Q: What is the starting design, and how does it sit on the target?

A: The target is a bacterial DUF4242 domain-containing protein: MTGTDQSPLNRYLVETYWPGVTESQLVATTRRASNAAVMLTTQGTEIRCVHAMLVSKDEVSFCLFEADSEHTVAEACHDAGLRFDRILQVIQIEAPTM

The binder is an antibody Fv: VH: QVQLQQSGADLVRPGASVKLSCTASGFTSKDDTMHWVKQRPEQGLEWIGRIIPESGSTKYAPKFQDKATLTADTSSNTAYLQLSSLTSEDTAVYYCGRDNALESWGQGTTLTVSS VL: DIVMTQSQKLMSTSVGDRVSITCKASQIIDDLLAWYQQKPGQSPKPLIYLATQLDTGVPDRFTGSGSGTDFTLTINNVQSDDLADYFCLQTFELPYTFGAGTKLELK

Computed backbone of the complex, before any changes:
């Protein structure tokens, strides 16, 4: 991992409509996505898989990546066999803890 | 609905090169992949490789690494498969397929390599 | 390379029957398996993706099952239009590999 302390990385949410998806399937998919991101990072590309969320009612998963570009996220998804409907650049807002 | 239209059948001589095309129409995700598959009656279906047209990123099956070159022209929504140093082993039907699960296939292009 | 084995090359059936076509992977491939139908002179038609997900426009008498290494395509109430070659594809790792196919024909 090339790592940066003050990374200028963007955040991308990968949306997948996945009928019948189970939690175990998403766990396996997220493992493959994380591995793909690690492999791309060793090749000089800045990317990591952060976490995933499952919206069970809608049968939609969301995988959050930090990456230098949407194209890097797409490549990681293809390497991981993560089918996606959209890749959305997002701005993540943390709730205040005070 | 994505539709894939491939170039027409071709008859070529051994040692030559050929460039097959596959044009997509309809709505596509800009980060979708284009795959190429070779089909022969006795050897079945063989995955050649894939390209991500937007970035130009390619991956190849090892047996096609020195045979095939994948390119794309995003302005025309066209992907290309170039095959070099043709032999009789390259006689086949070649398909393009779109996205990771190959959910759309072209109609196929028959290539005949004959002396 | 991952080897995809379809143990039956040819299956004979009758209209109205239930048929099961199997595909076995040489290693665990999670659910990254697709099924295709191909008729002579035509390109493959997608049937199932992610082992169990029915592709758009495919009749619900087709079902996919399995995960890991053992996968099954089941056709309920076989119709004459279902007489074709059927093959699986793994997309777990490069190079992607296909099964050799199973031909379904009428008795």
């Amino acid at each position: 991992m090339t790592g940066t302390d003050q990374s200028p990385l963007n955040r991308y949410l990968v949306e997948t409509y996945w009928p019948g998806v189970t939690e175990s399937q998403l766990v396996a998919t997220t493992r493959r996505a994380s591995n793909a991101a690690v492999m791309l990072t060793t090749q000089g590309t800045e990317i990591r898989c952060v976490h995933a969320m499952l919206v069970s009612k809608d049968e939609v998963s969301f995988c959050l990546f930090e990456a230098d570009s949407e194209h890097t996220v797409a490549e990681a998804c293809h390497d991981a066999g993560l089918r996606f409907d959209r890749i959305l650049q997002v701005i993540q807002i943390e709730a205040p803890t005070m | 609905q994505v539709q894939l239209q491939q170039s027409g059948a071709d008859l070529v001589r051994p040692g030559a090169s050929v460039k097959l095309s596959c044009t997509a129409s309809g709505f596509t995700s800009k980060d979708d992949t284009m795959h190429w598959v070779k089909q022969r009656p006795e050897q079945g279906l063989e995955w050649i490789g894939r390209i991500i047209p937007e970035s130009g990123s390619t991956k190849y099956a090892p047996k096609f690494q020195d045979k095939a070159t994948l390119t794309a022209d995003t302005s025309s929504n066209t992907a290309y498969l170039q095959l070099s140093s043709l032999t009789s082993e390259d006689t086949a039907v070649y398909y393009c397929g779109r996205d990771n699960a190959l959910e759309s296939w072209g109609q196929g292009t028959t290539l005949t390599v004959s002396s | 390379d991952i080897v995809m084995t379809q143990s039956q090359k040819l299956m004979s059936t009758s209209v109205g029957d239930r048929v099961s076509i199997t595909c076995k992977a040489s290693q665990i491939i999670d659910d990254l398996l697709a099924w295709y139908q191909q008729k002579p002179g035509q390109s493959p038609k997608p049937l199932i993706y992610l082992a169990t997900q029915l592709d758009t426009g495919v009749p619900d008498r087709f079902t996919g099952s399995g995960s890991g290494t053992d996968f099954t395509l089941t056709i309920n109430n076989v119709q004459s239009d279902d007489l074709a070659d059927y093959f699986c594809l793994q997309t777990f790792e490069l190079p992607y590999t296909f099964g050799a196919g199973t031909k379904l024909e009428l008795k």

All structures and outcomes here are computed predictions, not measurements. Binder residues carry H: or L: for heavy or light chain, numbered sequentially along each; target residues have no prefix. The heavy chain covers the helix bearing E70, E75, H78 and D79, the light chain meets Q25 and R32, and both reach R83.

Q: Does L:L94Y bind more tightly or more loosely than the start?

A: Far more loosely, by prediction. L:L94, in CDR-L3, has no steady target contact, and tyrosine leaves no reliable pose. The larger ring may not fit.

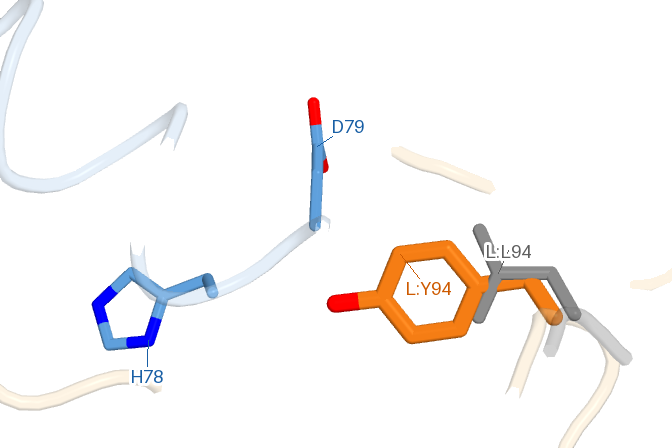
L:L94Y overlaid on the earlier pose near H78 and D79, with the old side chain gray, the new orange and the target blue. Dashes in these pictures mark polar contacts in a single prediction; the text goes by what most predictions agree on, which may be fewer bonds.

Q: Is L:T91S less or more avid?

A: About equally avid, as modelled. Neither side chain holds a steady target contact, so the methyl group seems dispensable. The starting design stays.

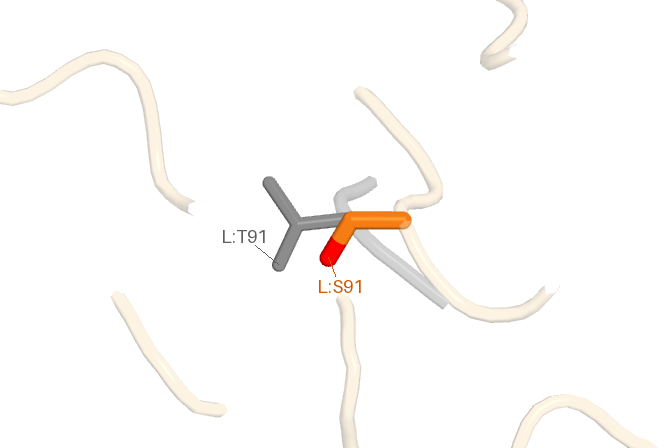
L:T91S, with no target residue close enough to draw.

Q: Is L:F92R predicted to be the better binder?

A: No, worse. L:F92 lies against R32, and the variant has no dependable pose. An aromatic ring suits an arginine neighbour, whereas another positive charge probably repels it.

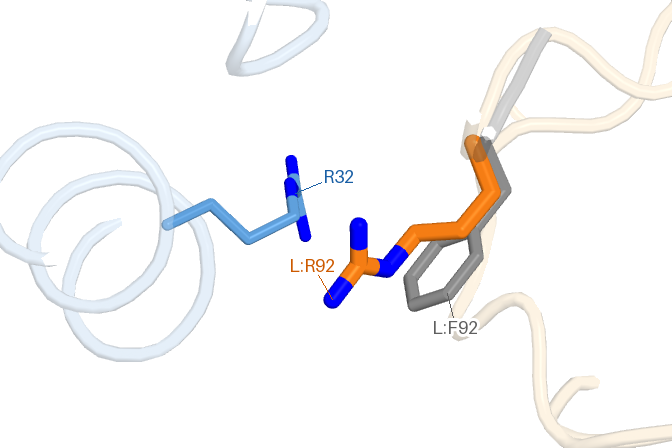
L:F92R beside R32.

Q: Would H:K30H, H:D31N and H:K59N together make binding worse or better?

A: Far worse, computationally. H:K30 pairs with E70, H:D31 hydrogen-bonds to H71 and the H78 backbone, and H:K59 only grazes E75 and D79. The variant's placement is uncertain. Removing lysines near an acidic helix may hurt, but no mutation is isolated.

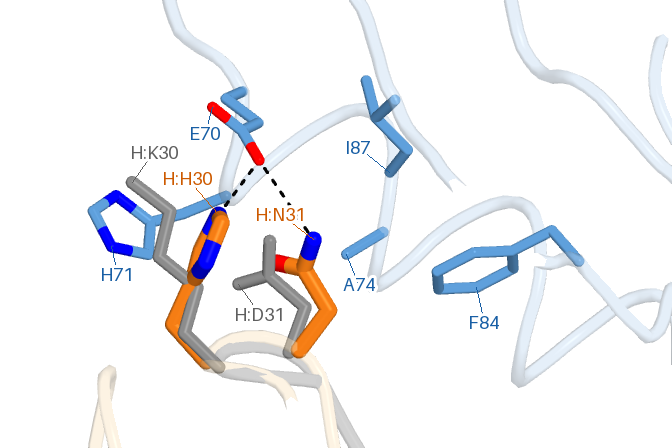
H:D31N and H:K30H near E70, H71, A74 and F84.

Q: If built, would a candidate with H:T33R, H:N100S and L:L32Y beat the best design so far?

A: It is expected to fall far short. H:T33 and H:N100 rest on H78, the latter with a hydrogen bond, while L:L32 contacts R32 and G81. No clear pose emerges, perhaps through combined crowding and lost bonding.

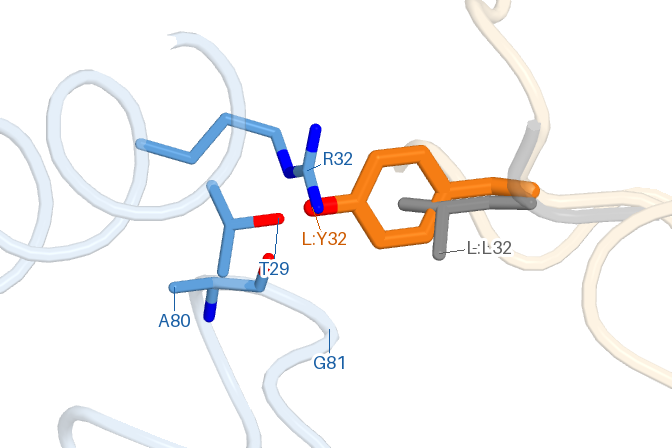
L:L32Y overlaid on the earlier pose near R32, A80 and G81.

Q: Does H:R50T tighten or loosen binding?

A: It loosens predicted binding greatly. H:R50, in CDR-H2, forms a salt bridge with D79, and the variant finds no settled position. Threonine presumably lacks the necessary reach and charge.

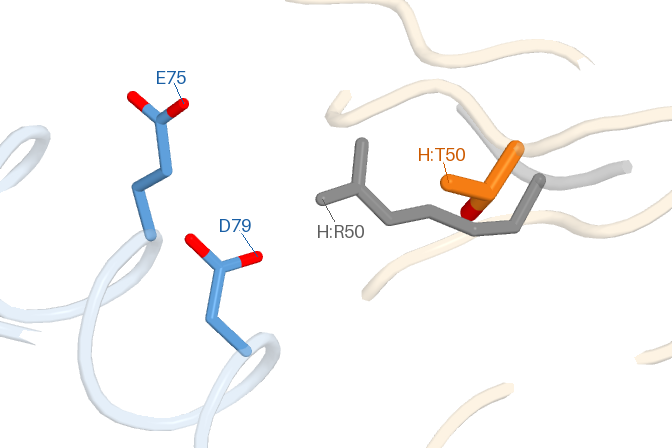
H:R50T near E75 and D79.

Q: Does H:S57R bind less or more avidly?

A: Less avidly, in the prediction. H:S57 hydrogen-bonds to E75, whereas arginine gives no trustworthy pose. Its charge complements glutamate, so its length may be the problem.

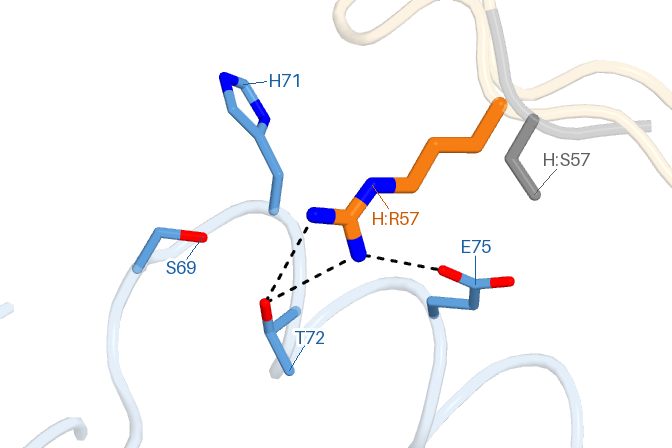
H:S57R near H71, T72 and E75.

Q: Is H:D31S predicted to improve binding?

A: No, it is predicted worse. Serine replaces a like-charge encounter with E70 by a hydrogen bond, and keeps the F84 contact and H78 backbone bond. However, the H71 bond and A74 packing disappear, as does H:T33's contact with H78. Serine may be too small here.

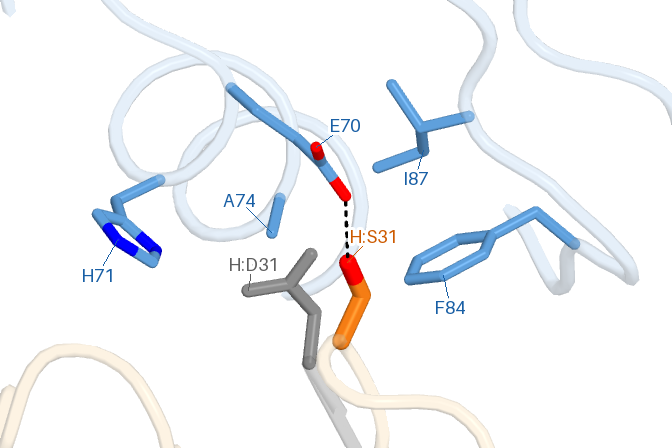
H:D31S near E70, H71, A74 and F84.

Q: What would H:S29N, H:T33S and H:A101D do to binding?

A: Make it far better, by prediction, so all three carry forward. Positions 29 and 101 previously had no steady contact. Now H:N29 lies against F84 and bonds to the D85 backbone, and H:D101 forms a salt bridge with R83. H:S33 keeps threonine's packing on H78 and adds a hydrogen bond.

Elsewhere, H:K59 pairs with E75, and H:D31 reaches I87 but loses its H71 bond. The new polar pairings plausibly help, though no single mutation can take the credit.

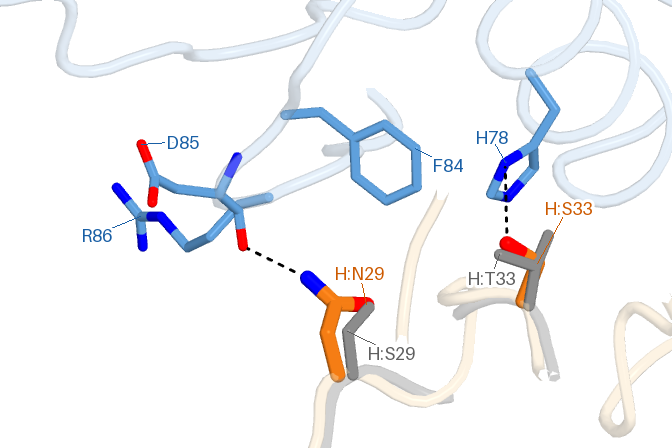
H:S29N and H:T33S near H78, F84 and D85.

Q: Would L:D30F beat this new best design?

A: It would probably fall far short. The CDR-L1 aspartate forms a salt bridge with R32, which phenylalanine merely brushes, and L:L32 slips off G81. Negative charge seems to matter here.

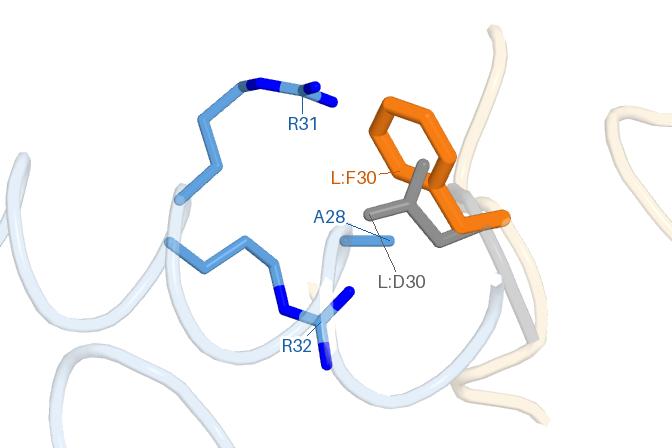
L:D30F near A28, R31 and R32.

Q: Do H:S55T, L:D30G and L:Y49F give tighter or looser binding?

A: Much looser, as computed. H:T55 still meets H71, and framework residue L:F49 still meets R83, but glycine gives up the R32 salt bridge. Also gone are H:K59's pairing with E75, H:N100's bond to the H78 backbone and L:L32's contact with G81. The missing aspartate is a plausible cause, though not isolated.

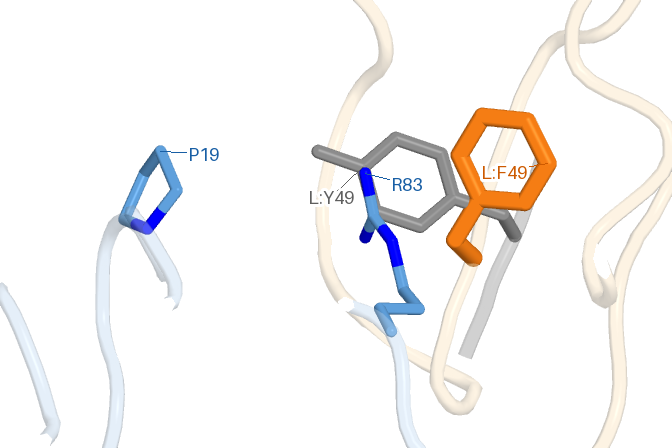
L:Y49F near P19 and R83.

Q: Is a candidate with H:R50A, L:D31N and L:L50E less or more avid?

A: Far less avid, in the model. H:R50 now bridges E75 and D79, L:D31 bonds to Q25, and L:L50 lies against W18 and R83. The variant has no reliable pose. Losing the arginine could suffice, given H:R50T, but the other mutations may contribute.

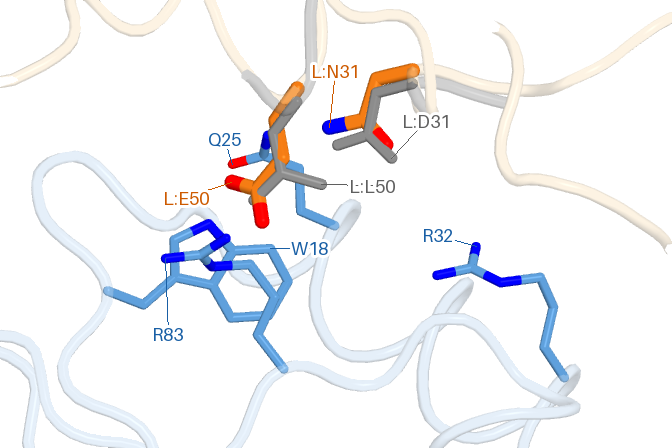
L:L50E and L:D31N overlaid on the earlier pose near W18, Q25, R32 and R83.

Q: Is H:S33Y predicted to be the better binder?

A: No, far worse. Serine sits against H78 and hydrogen-bonds to it; with tyrosine, placement becomes uncertain. As with the earlier arginine, there is probably too little room.

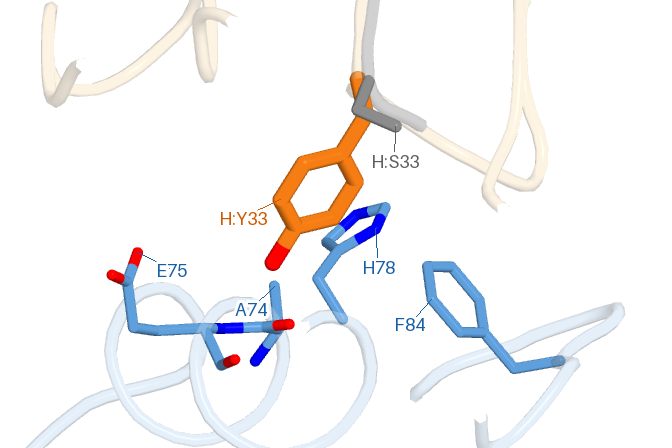
H:S33Y overlaid on the earlier pose near A74, E75, H78 and F84.

Q: Would H:D31H make binding worse or better?

A: Better, by prediction, and it becomes the best design so far. Histidine hydrogen-bonds to E70, which aspartate faced with a like charge. It keeps the packing on E70, A74, F84 and I87 and the H78 backbone bond, although H:K59 loses E75 and H:D101 packs less against R83.

Serine also bonded to E70, on the earlier design, so the gain likely needs both relief of repulsion and enough bulk. Asparagine, tried only in combination, cannot settle this.

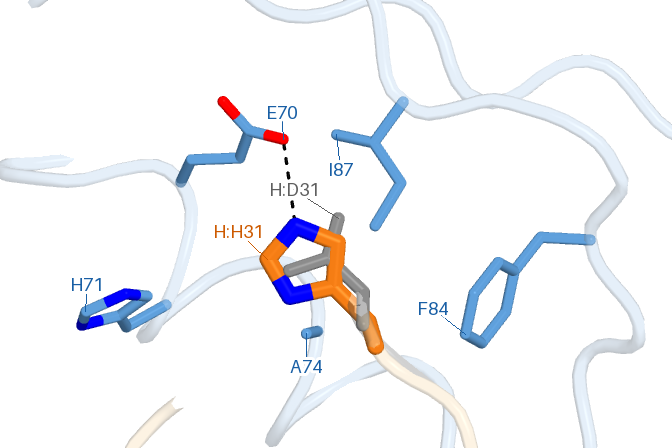
H:D31H among E70, A74, F84 and I87.

Q: If built, would H:S33W with H:D101E and L:D31G beat that design?

A: It is expected to fall well short, by a large margin. The original residues bond to H78, R83 and Q25 respectively, and the variant has no dependable pose. Tryptophan fits the pattern of crowding at position 33, though the other mutations may share the blame.

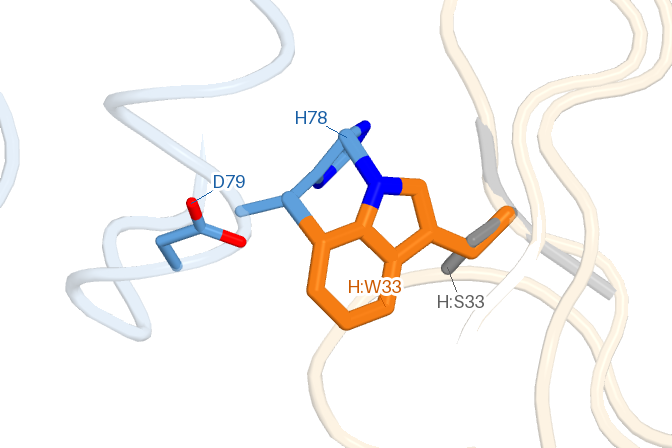
H:S33W near H78 and D79.

Q: Do H:D32P, L:D30I and L:L50S bind more tightly or more loosely together?

A: Far more loosely, as modelled. Proline, like the aspartate it replaces, only skims H78. Isoleucine forfeits the R32 salt bridge, and serine leaves W18 and R83. H:R50 also loses E75, while H:N100 trades its H78 backbone bond for one to L82 and touches G81. These new contacts, and renewed H:S33 packing on H78, apparently cannot offset the losses.

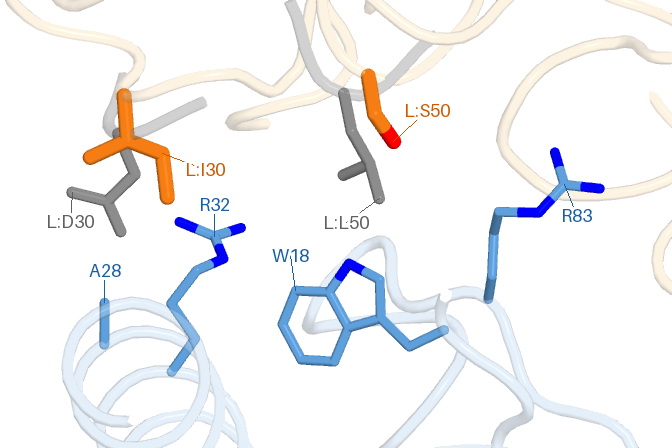
L:D30I and L:L50S near W18, R32 and R83.

Q: Is H:S55I less or more avid?

A: Less avid, by prediction. Isoleucine rests on H71 as serine does, but H:R50 loses its salt bridge to E75. The branched side chain may shift CDR-H2, though the local contact does not explain the result.

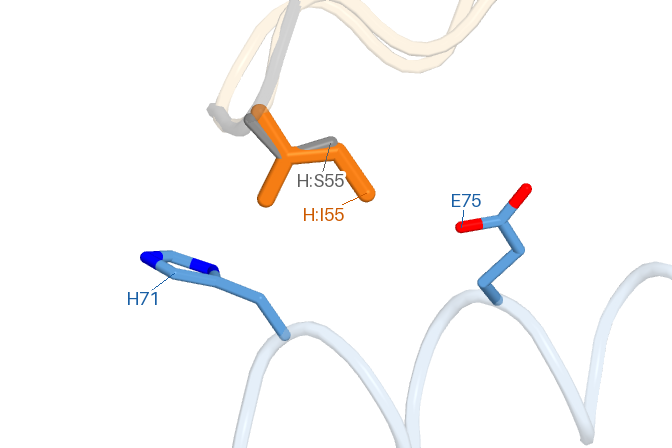
H:S55I near H71 and E75.

Q: Which design is best overall?

A: The one carrying H:S29N, H:D31H, H:T33S and H:A101D, predicted to bind far better than the start, with a confidently modelled interface: VH: QVQLQQSGADLVRPGASVKLSCTASGFTNKHDSMHWVKQRPEQGLEWIGRIIPESGSTKYAPKFQDKATLTADTSSNTAYLQLSSLTSEDTAVYYCGRDNDLESWGQGTTLTVSS VL: DIVMTQSQKLMSTSVGDRVSITCKASQIIDDLLAWYQQKPGQSPKPLIYLATQLDTGVPDRFTGSGSGTDFTLTINNVQSDDLADYFCLQTFELPYTFGAGTKLELK

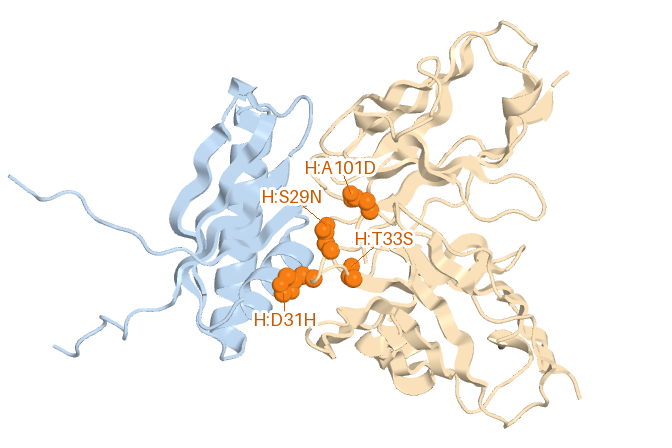
The final complex, with the target pale blue, the binder pale orange and side chains that differ from the start as orange spheres.

Q: What does this target want from a binder?

A: The predictions favor complementary charges: H:R50 against E75 and D79, L:D30 against R32, and H:D101 with H:E103 around R83. Near H78 they favor compact polar residues, H:S33 and H:N100. At heavy position 31 they favor histidine, which bonds to E70 while covering A74, F84 and I87. L:F92 on R32 and L:L50 on W18 provide packing.

They disfavor removing H:R50 or L:D30, putting positive charge at light position 92, and adding bulk at heavy positions 33, 55 and 57 or light position 94.